Interviewer: The target is a bacterial Rrf2 family transcriptional regulator.

Target sequence: MSVLFSRQCEYALQAVLYLALKPEGVKTSIRDLAKRIQIPHHFLAKILQQLVYKGMLVSQKGPAGGFALAKQPKAITLYNIVEAIDGVEFTTNCLLGFPECSGKNPCAVHDTWGSMRDELKSVLMNKNVAQMAKEMRKPEYKAISG

Starting minibinder: MSEEEFEEEMAEAWRRFQEEVRRLLRRGASDGDMRRAARRFMDRQLTAMARMVASSLFRRRRRS

Designer: All structures and binding effects here are computed predictions, not laboratory measurements.

Interviewer: The first step is Phe17→Ile, in the binder's first helix, where the ring rests on the target's Leu96 and Met116. What happens?

Designer: It is predicted to diminish binding, so the starting design remains the parent. Isoleucine reaches the target's Met116 but not Leu96, probably because it is too short to span that hydrophobic patch.

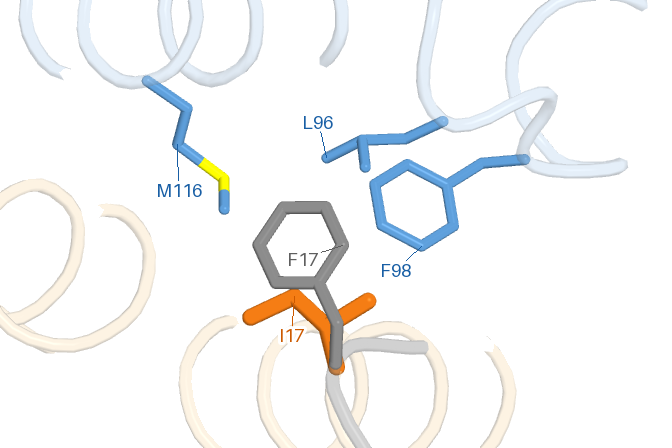
Phe17→Ile, with the old side chain gray, the new one orange, and target Leu96, Phe98 and Met116 blue. In every panel, a dashed line is a polar contact in that particular model; some don't hold up in repeat predictions, and the text doesn't count them.

Interviewer: And Glu3→Gln, early in that helix? The glutamate only grazes the target's Gln38.

Designer: The calculation favors it, and it becomes the parent. Glutamine hydrogen-bonds to the target's Gln14 and Ile37 backbone and lies against Gln38. The likely reason is that an amide can donate hydrogen bonds, whereas a carboxylate only accepts them.

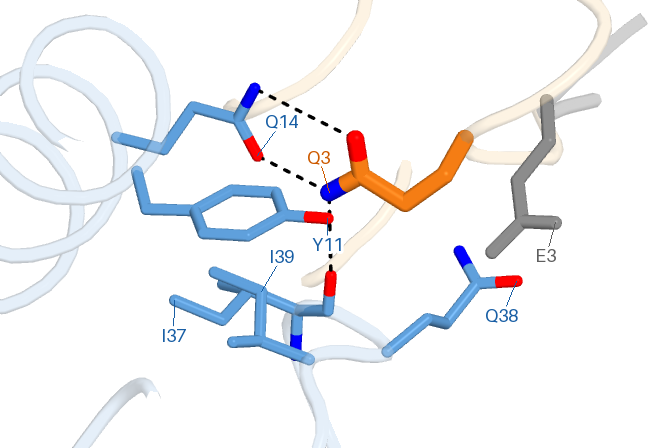
Glu3→Gln beside target Tyr11, Gln14, Ile37 and Gln38.

Interviewer: What about Arg59→Glu, in the binder's tail, where arginine brushes the target's Ser145 and Gly146?

Designer: Predicted binding hardly moves, and the parent stays. Glutamate finds no lasting partner, so the charge there seems unimportant.

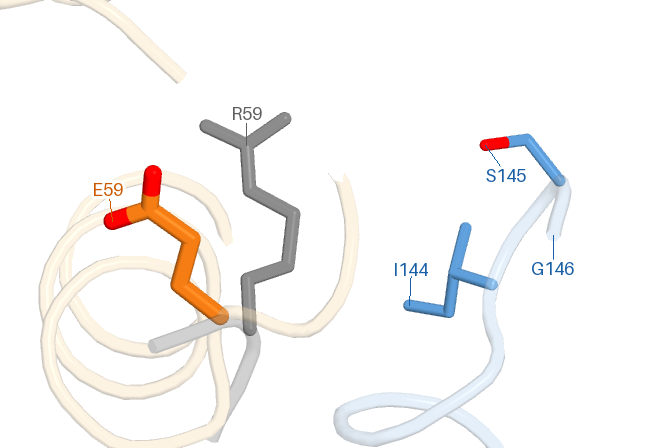
Arg59→Glu with target Ile144, Ser145 and Gly146.

Interviewer: In the second helix, Gln45→Lys replaces a residue in faint contact with the target's Leu4 and Phe5.

Designer: The calculation is indifferent, so glutamine stays. Lysine leans on both residues and forms a salt bridge with the target's Glu10. Losses elsewhere, including binder Phe17's contact with target Met116, may offset that.

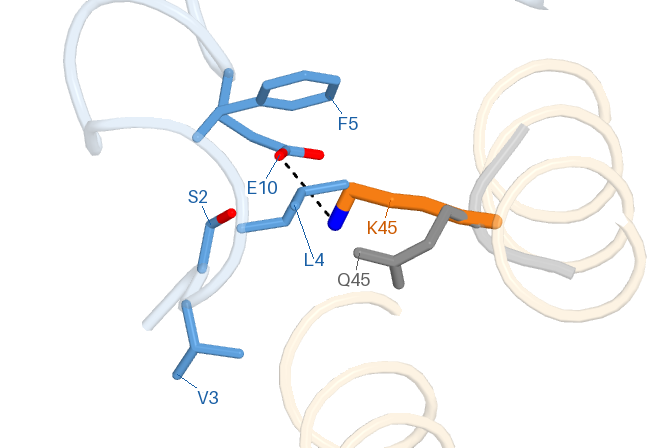
Gln45→Lys near target Leu4, Phe5 and Glu10.

Interviewer: How does Arg62→Trp fare? That tail arginine has no stable contact with the target.

Designer: It is predicted to be neutral and is not kept. Tryptophan finds no partner either.

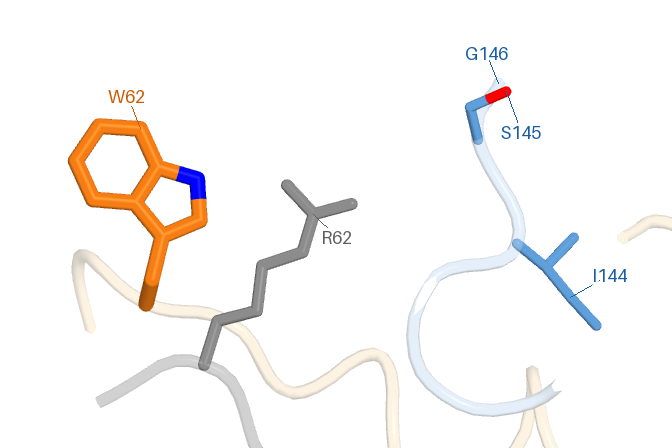
Arg62→Trp with target Ile144, Ser145 and Gly146.

Interviewer: Next is Met34→Phe + Ser56→Ala, in the second helix. Methionine sits on the target's Thr112 and Met116, and serine on its Ile37.

Designer: The pair is predicted to boost binding and is carried forward. Phenylalanine keeps methionine's partners, while alanine touches the target's Tyr18 and Ile37 and hydrogen-bonds through its backbone to Arg36. Snugger nonpolar packing may be responsible, but neither substitution can be credited alone.

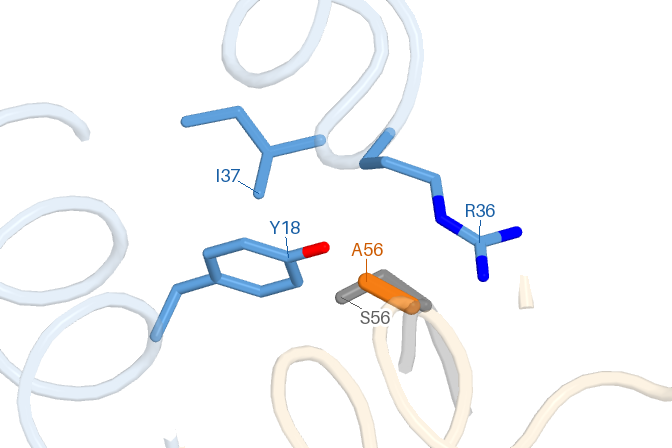
Ser56→Ala beside target Tyr18, Arg36 and Ile37.

Interviewer: What of Arg35→Asn + Ala38→Thr, in the same helix? Arginine contacts the target's Ser115 and forms a salt bridge with Glu119. Alanine nestles against its Met116, Glu119 and Leu120.

Designer: This is strongly disfavored by the calculation, and the parent stands. Asparagine hydrogen-bonds to target Ser115, but the salt bridge goes, as does binder Asp31's bond to that serine. Threonine lacks the contact with target Met116. Lost charge pairing, crowding by a branched side chain, or both could be to blame.

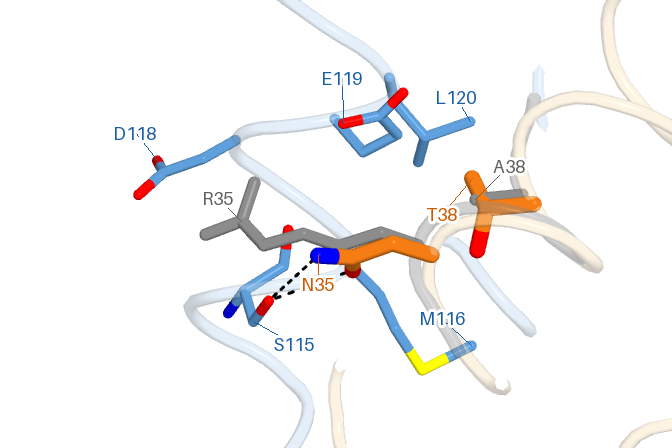
Arg35→Asn + Ala38→Thr with target Ser115, Met116, Glu119 and Leu120.

Interviewer: And Arg22→Ala + Arg51→Lys? The former, in the first helix, has no regular partner. The latter, in the second, lies on the target's Tyr141 and Ile144.

Designer: The prediction is essentially level, so neither is kept. Alanine stays unengaged, and lysine preserves both contacts, plausibly with its similarly long chain.

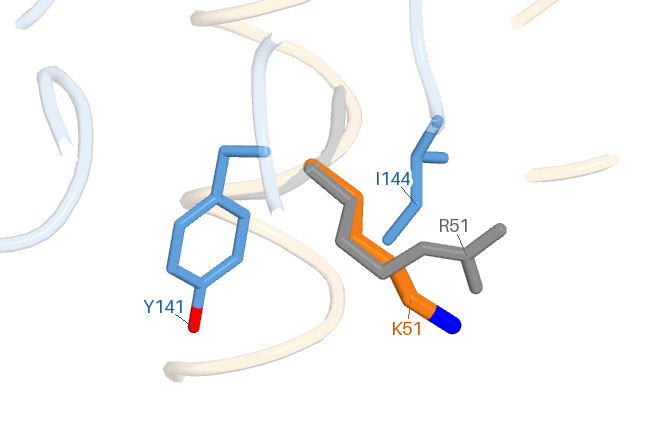
Arg51→Lys beside target Tyr141 and Ile144.

Interviewer: Take Asp31→Asn + Met42→Ile, in the second helix. Aspartate hydrogen-bonds to the target's Ser115, and methionine sits among its Leu4, Phe5, Leu120, Val123 and Leu124.

Designer: Computed binding is similar, and the parent is retained. Asparagine touches target Ser115 without the hydrogen bond. Isoleucine keeps that cluster except Phe5, suggesting another hydrophobic side chain can serve.

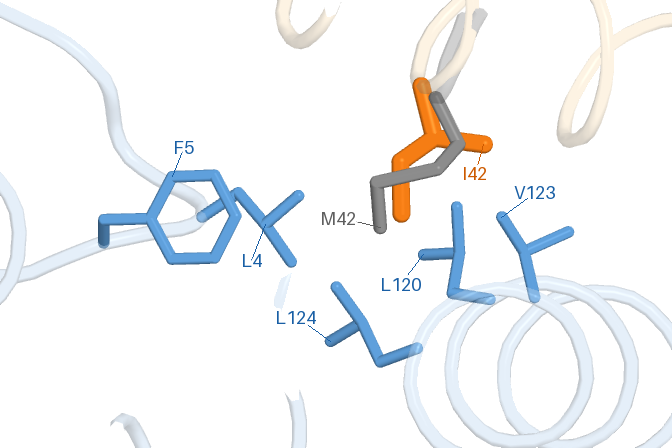
Met42→Ile among target Leu4, Phe5, Leu120, Val123 and Leu124.

Interviewer: What does Arg51→Lys do alone, where arginine meets the target's Tyr141 and Ile144?

Designer: It makes no appreciable predicted difference, so arginine stays. Lysine covers the same residues, which apparently do not require a guanidinium group.

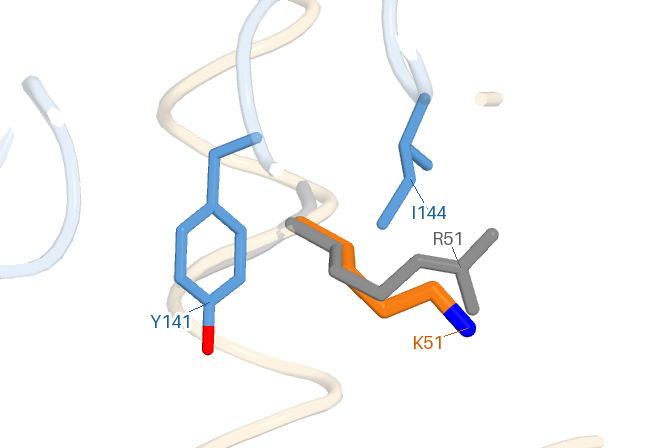
Arg51→Lys with target Tyr141 and Ile144.

Interviewer: At the second helix's end comes Leu57→Tyr + Phe58→Tyr. Leucine touches the target's Tyr18 and Leu21, and phenylalanine its Arg137 and Lys142.

Designer: The calculation favors the pair, making it the new parent. Binder Tyr57 keeps leucine's partners, adds target Lys22, and hydrogen-bonds to the Leu21 backbone and, through its own backbone, to Arg36. Binder Tyr58 retains only target Lys142. Rings with polar tips may suit this partly charged surface, though the two effects are not separated.

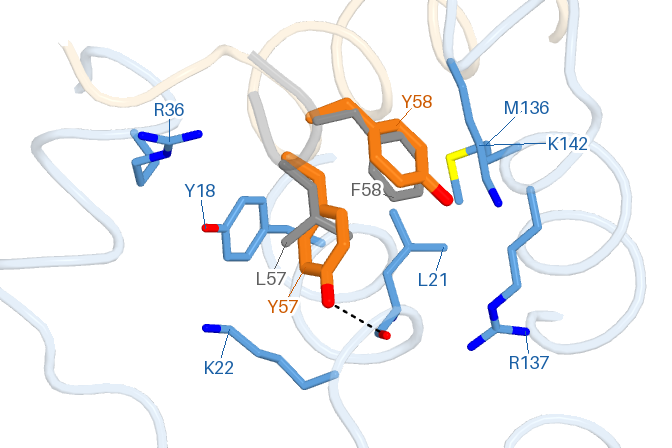
Leu57→Tyr + Phe58→Tyr with target Tyr18, Leu21, Lys22, Arg36 and Lys142.

Interviewer: How about Arg22→Lys + Asp31→Asn? In this parent, the arginine forms a salt bridge with the target's Glu100, and the aspartate bonds to its Ser115.

Designer: Predicted binding holds steady, and neither is adopted. Lysine disengages, and asparagine merely skims the target's Thr112 and Ser115, so both polar links look dispensable.

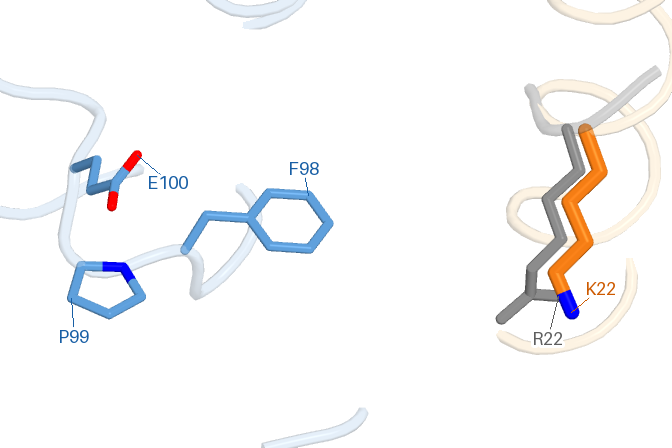
Arg22→Lys with target Phe98, Pro99 and Glu100.

Interviewer: And Tyr57→Ile, where tyrosine engages the target's Tyr18, Leu21, Lys22 and Arg36?

Designer: The calculation has no clear preference, so tyrosine remains. Isoleucine holds only target Tyr18 and Leu21, while binder Ala54 and Tyr58 gain hydrogen bonds to target Ser145 and Met136, respectively. Those may compensate, or the hydrophobic contact may suffice.

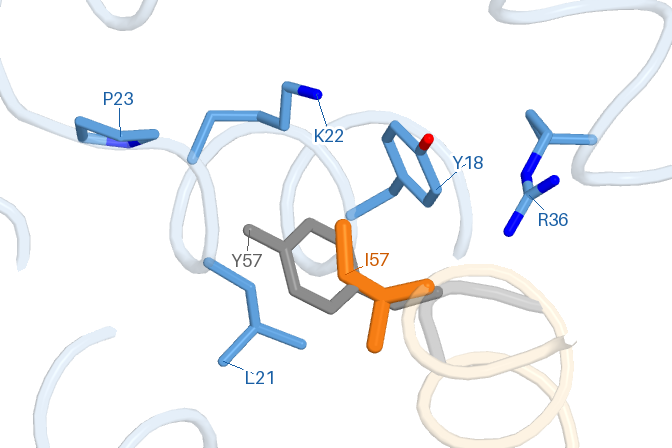
Tyr57→Ile near target Tyr18, Leu21, Lys22 and Arg36.

Interviewer: In the first helix, Glu7→Arg reverses a charge that pairs with the target's Arg7 but lies near its Glu10.

Designer: Modelled binding is about the same, and glutamate is retained. The new arginine rests against the target's Arg7, perhaps exchanging one repulsion for another.

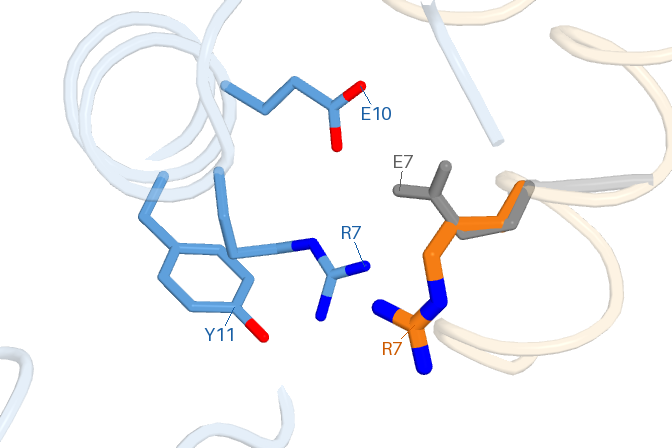
Binder Glu7→Arg beside target Arg7, Glu10 and Tyr11.

Interviewer: What about Phe34→Ser + Phe41→Tyr, in the second helix? The first ring covers the target's Thr112 and Met116, and the other scarcely reaches its Leu120.

Designer: The step is neutral in the calculation and is set aside. Serine keeps only target Met116, and tyrosine meets target Leu4. The ring at 34 may be unnecessary, or the changes may cancel.

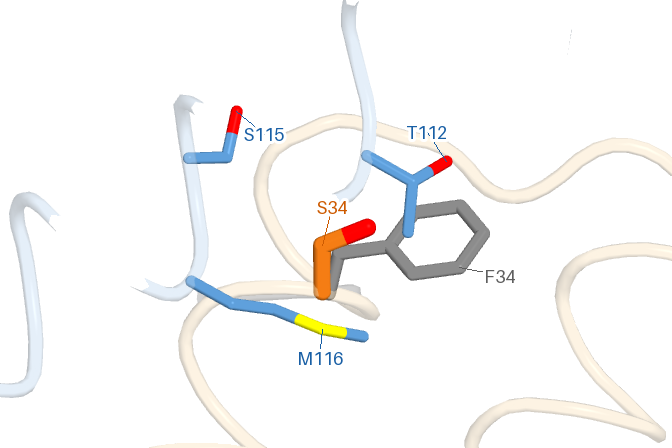
Phe34→Ser with target Thr112, Ser115 and Met116.

Interviewer: And Ala56→Gly + Arg61→Lys? Alanine contacts the target's Tyr18, Ile37 and Arg36, and the tail arginine just brushes that same Arg36.

Designer: Little change is predicted, leaving the parent in place. Glycine keeps only the backbone bond to target Arg36, and lysine has no consistent partner. The contacts do not explain why the lost packing is tolerated.

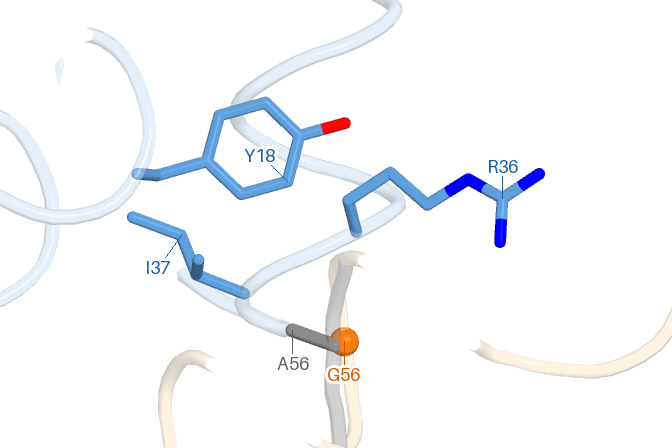
Ala56→Gly beside target Tyr18, Arg36 and Ile37.

Interviewer: How does Ala50→Tyr fare, where the second helix meets the target's Met136 and Tyr141?

Designer: Predicted binding is largely unaltered, so alanine stays. Tyrosine adds the target's Met132 and Glu135, but binder Leu46 loses target Leu78, possibly an even trade.

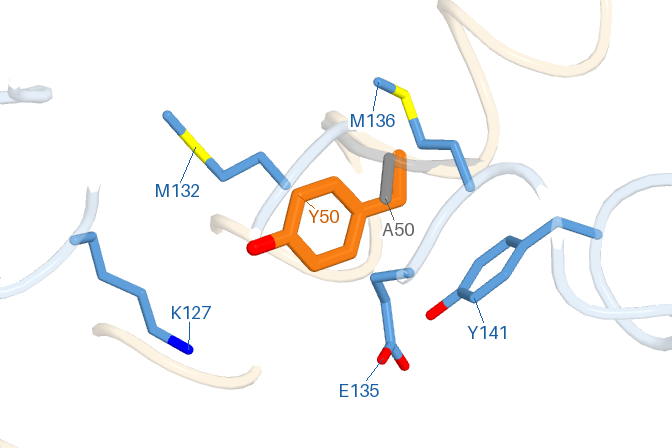
Ala50→Tyr with target Met132, Glu135, Met136 and Tyr141.

Interviewer: Which design comes out best overall?

Designer: The one carrying Glu3→Gln + Met34→Phe + Ser56→Ala + Leu57→Tyr + Phe58→Tyr. The calculation strongly favors it over the start, and its interface is confidently predicted.

Final sequence: MSQEEFEEEMAEAWRRFQEEVRRLLRRGASDGDFRRAARRFMDRQLTAMARMVASAYYRRRRRS

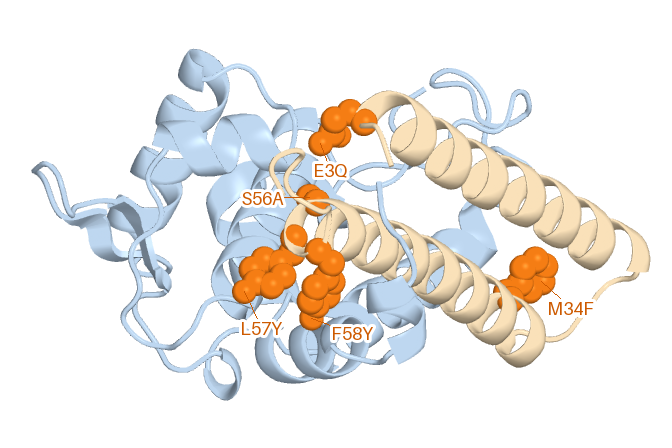
The final complex, with the target pale blue, the binder pale orange, and side chains differing from the start as orange spheres.

Interviewer: So what does this target want from a binder?

Designer: The predictions favor a long hydrophobic face across two helices. Binder Phe17 spans target Leu96 and Met116, a nonpolar residue at binder position 42 meets target Leu4, Leu120, Val123 and Leu124, and binder Met49 and Val53, both untested, cover the target helix around Gln14.

At one edge they favor a neutral amide at binder position 3, bonding to target Gln14 and Ile37. They also favor the binder pairs Phe34 with Ala56 and Tyr57 with Tyr58, although isoleucine serves about equally at 57, and smaller residues at 34 and 56 are tolerated alongside other substitutions.

They argue against shortening Phe17 to isoleucine, and especially against replacing the binder's positive Arg35 and small Ala38 together with asparagine and threonine beside target Glu119. The tail substitutions bring no predicted gain, and neither does extra bulk at 50 or a new salt bridge at 45.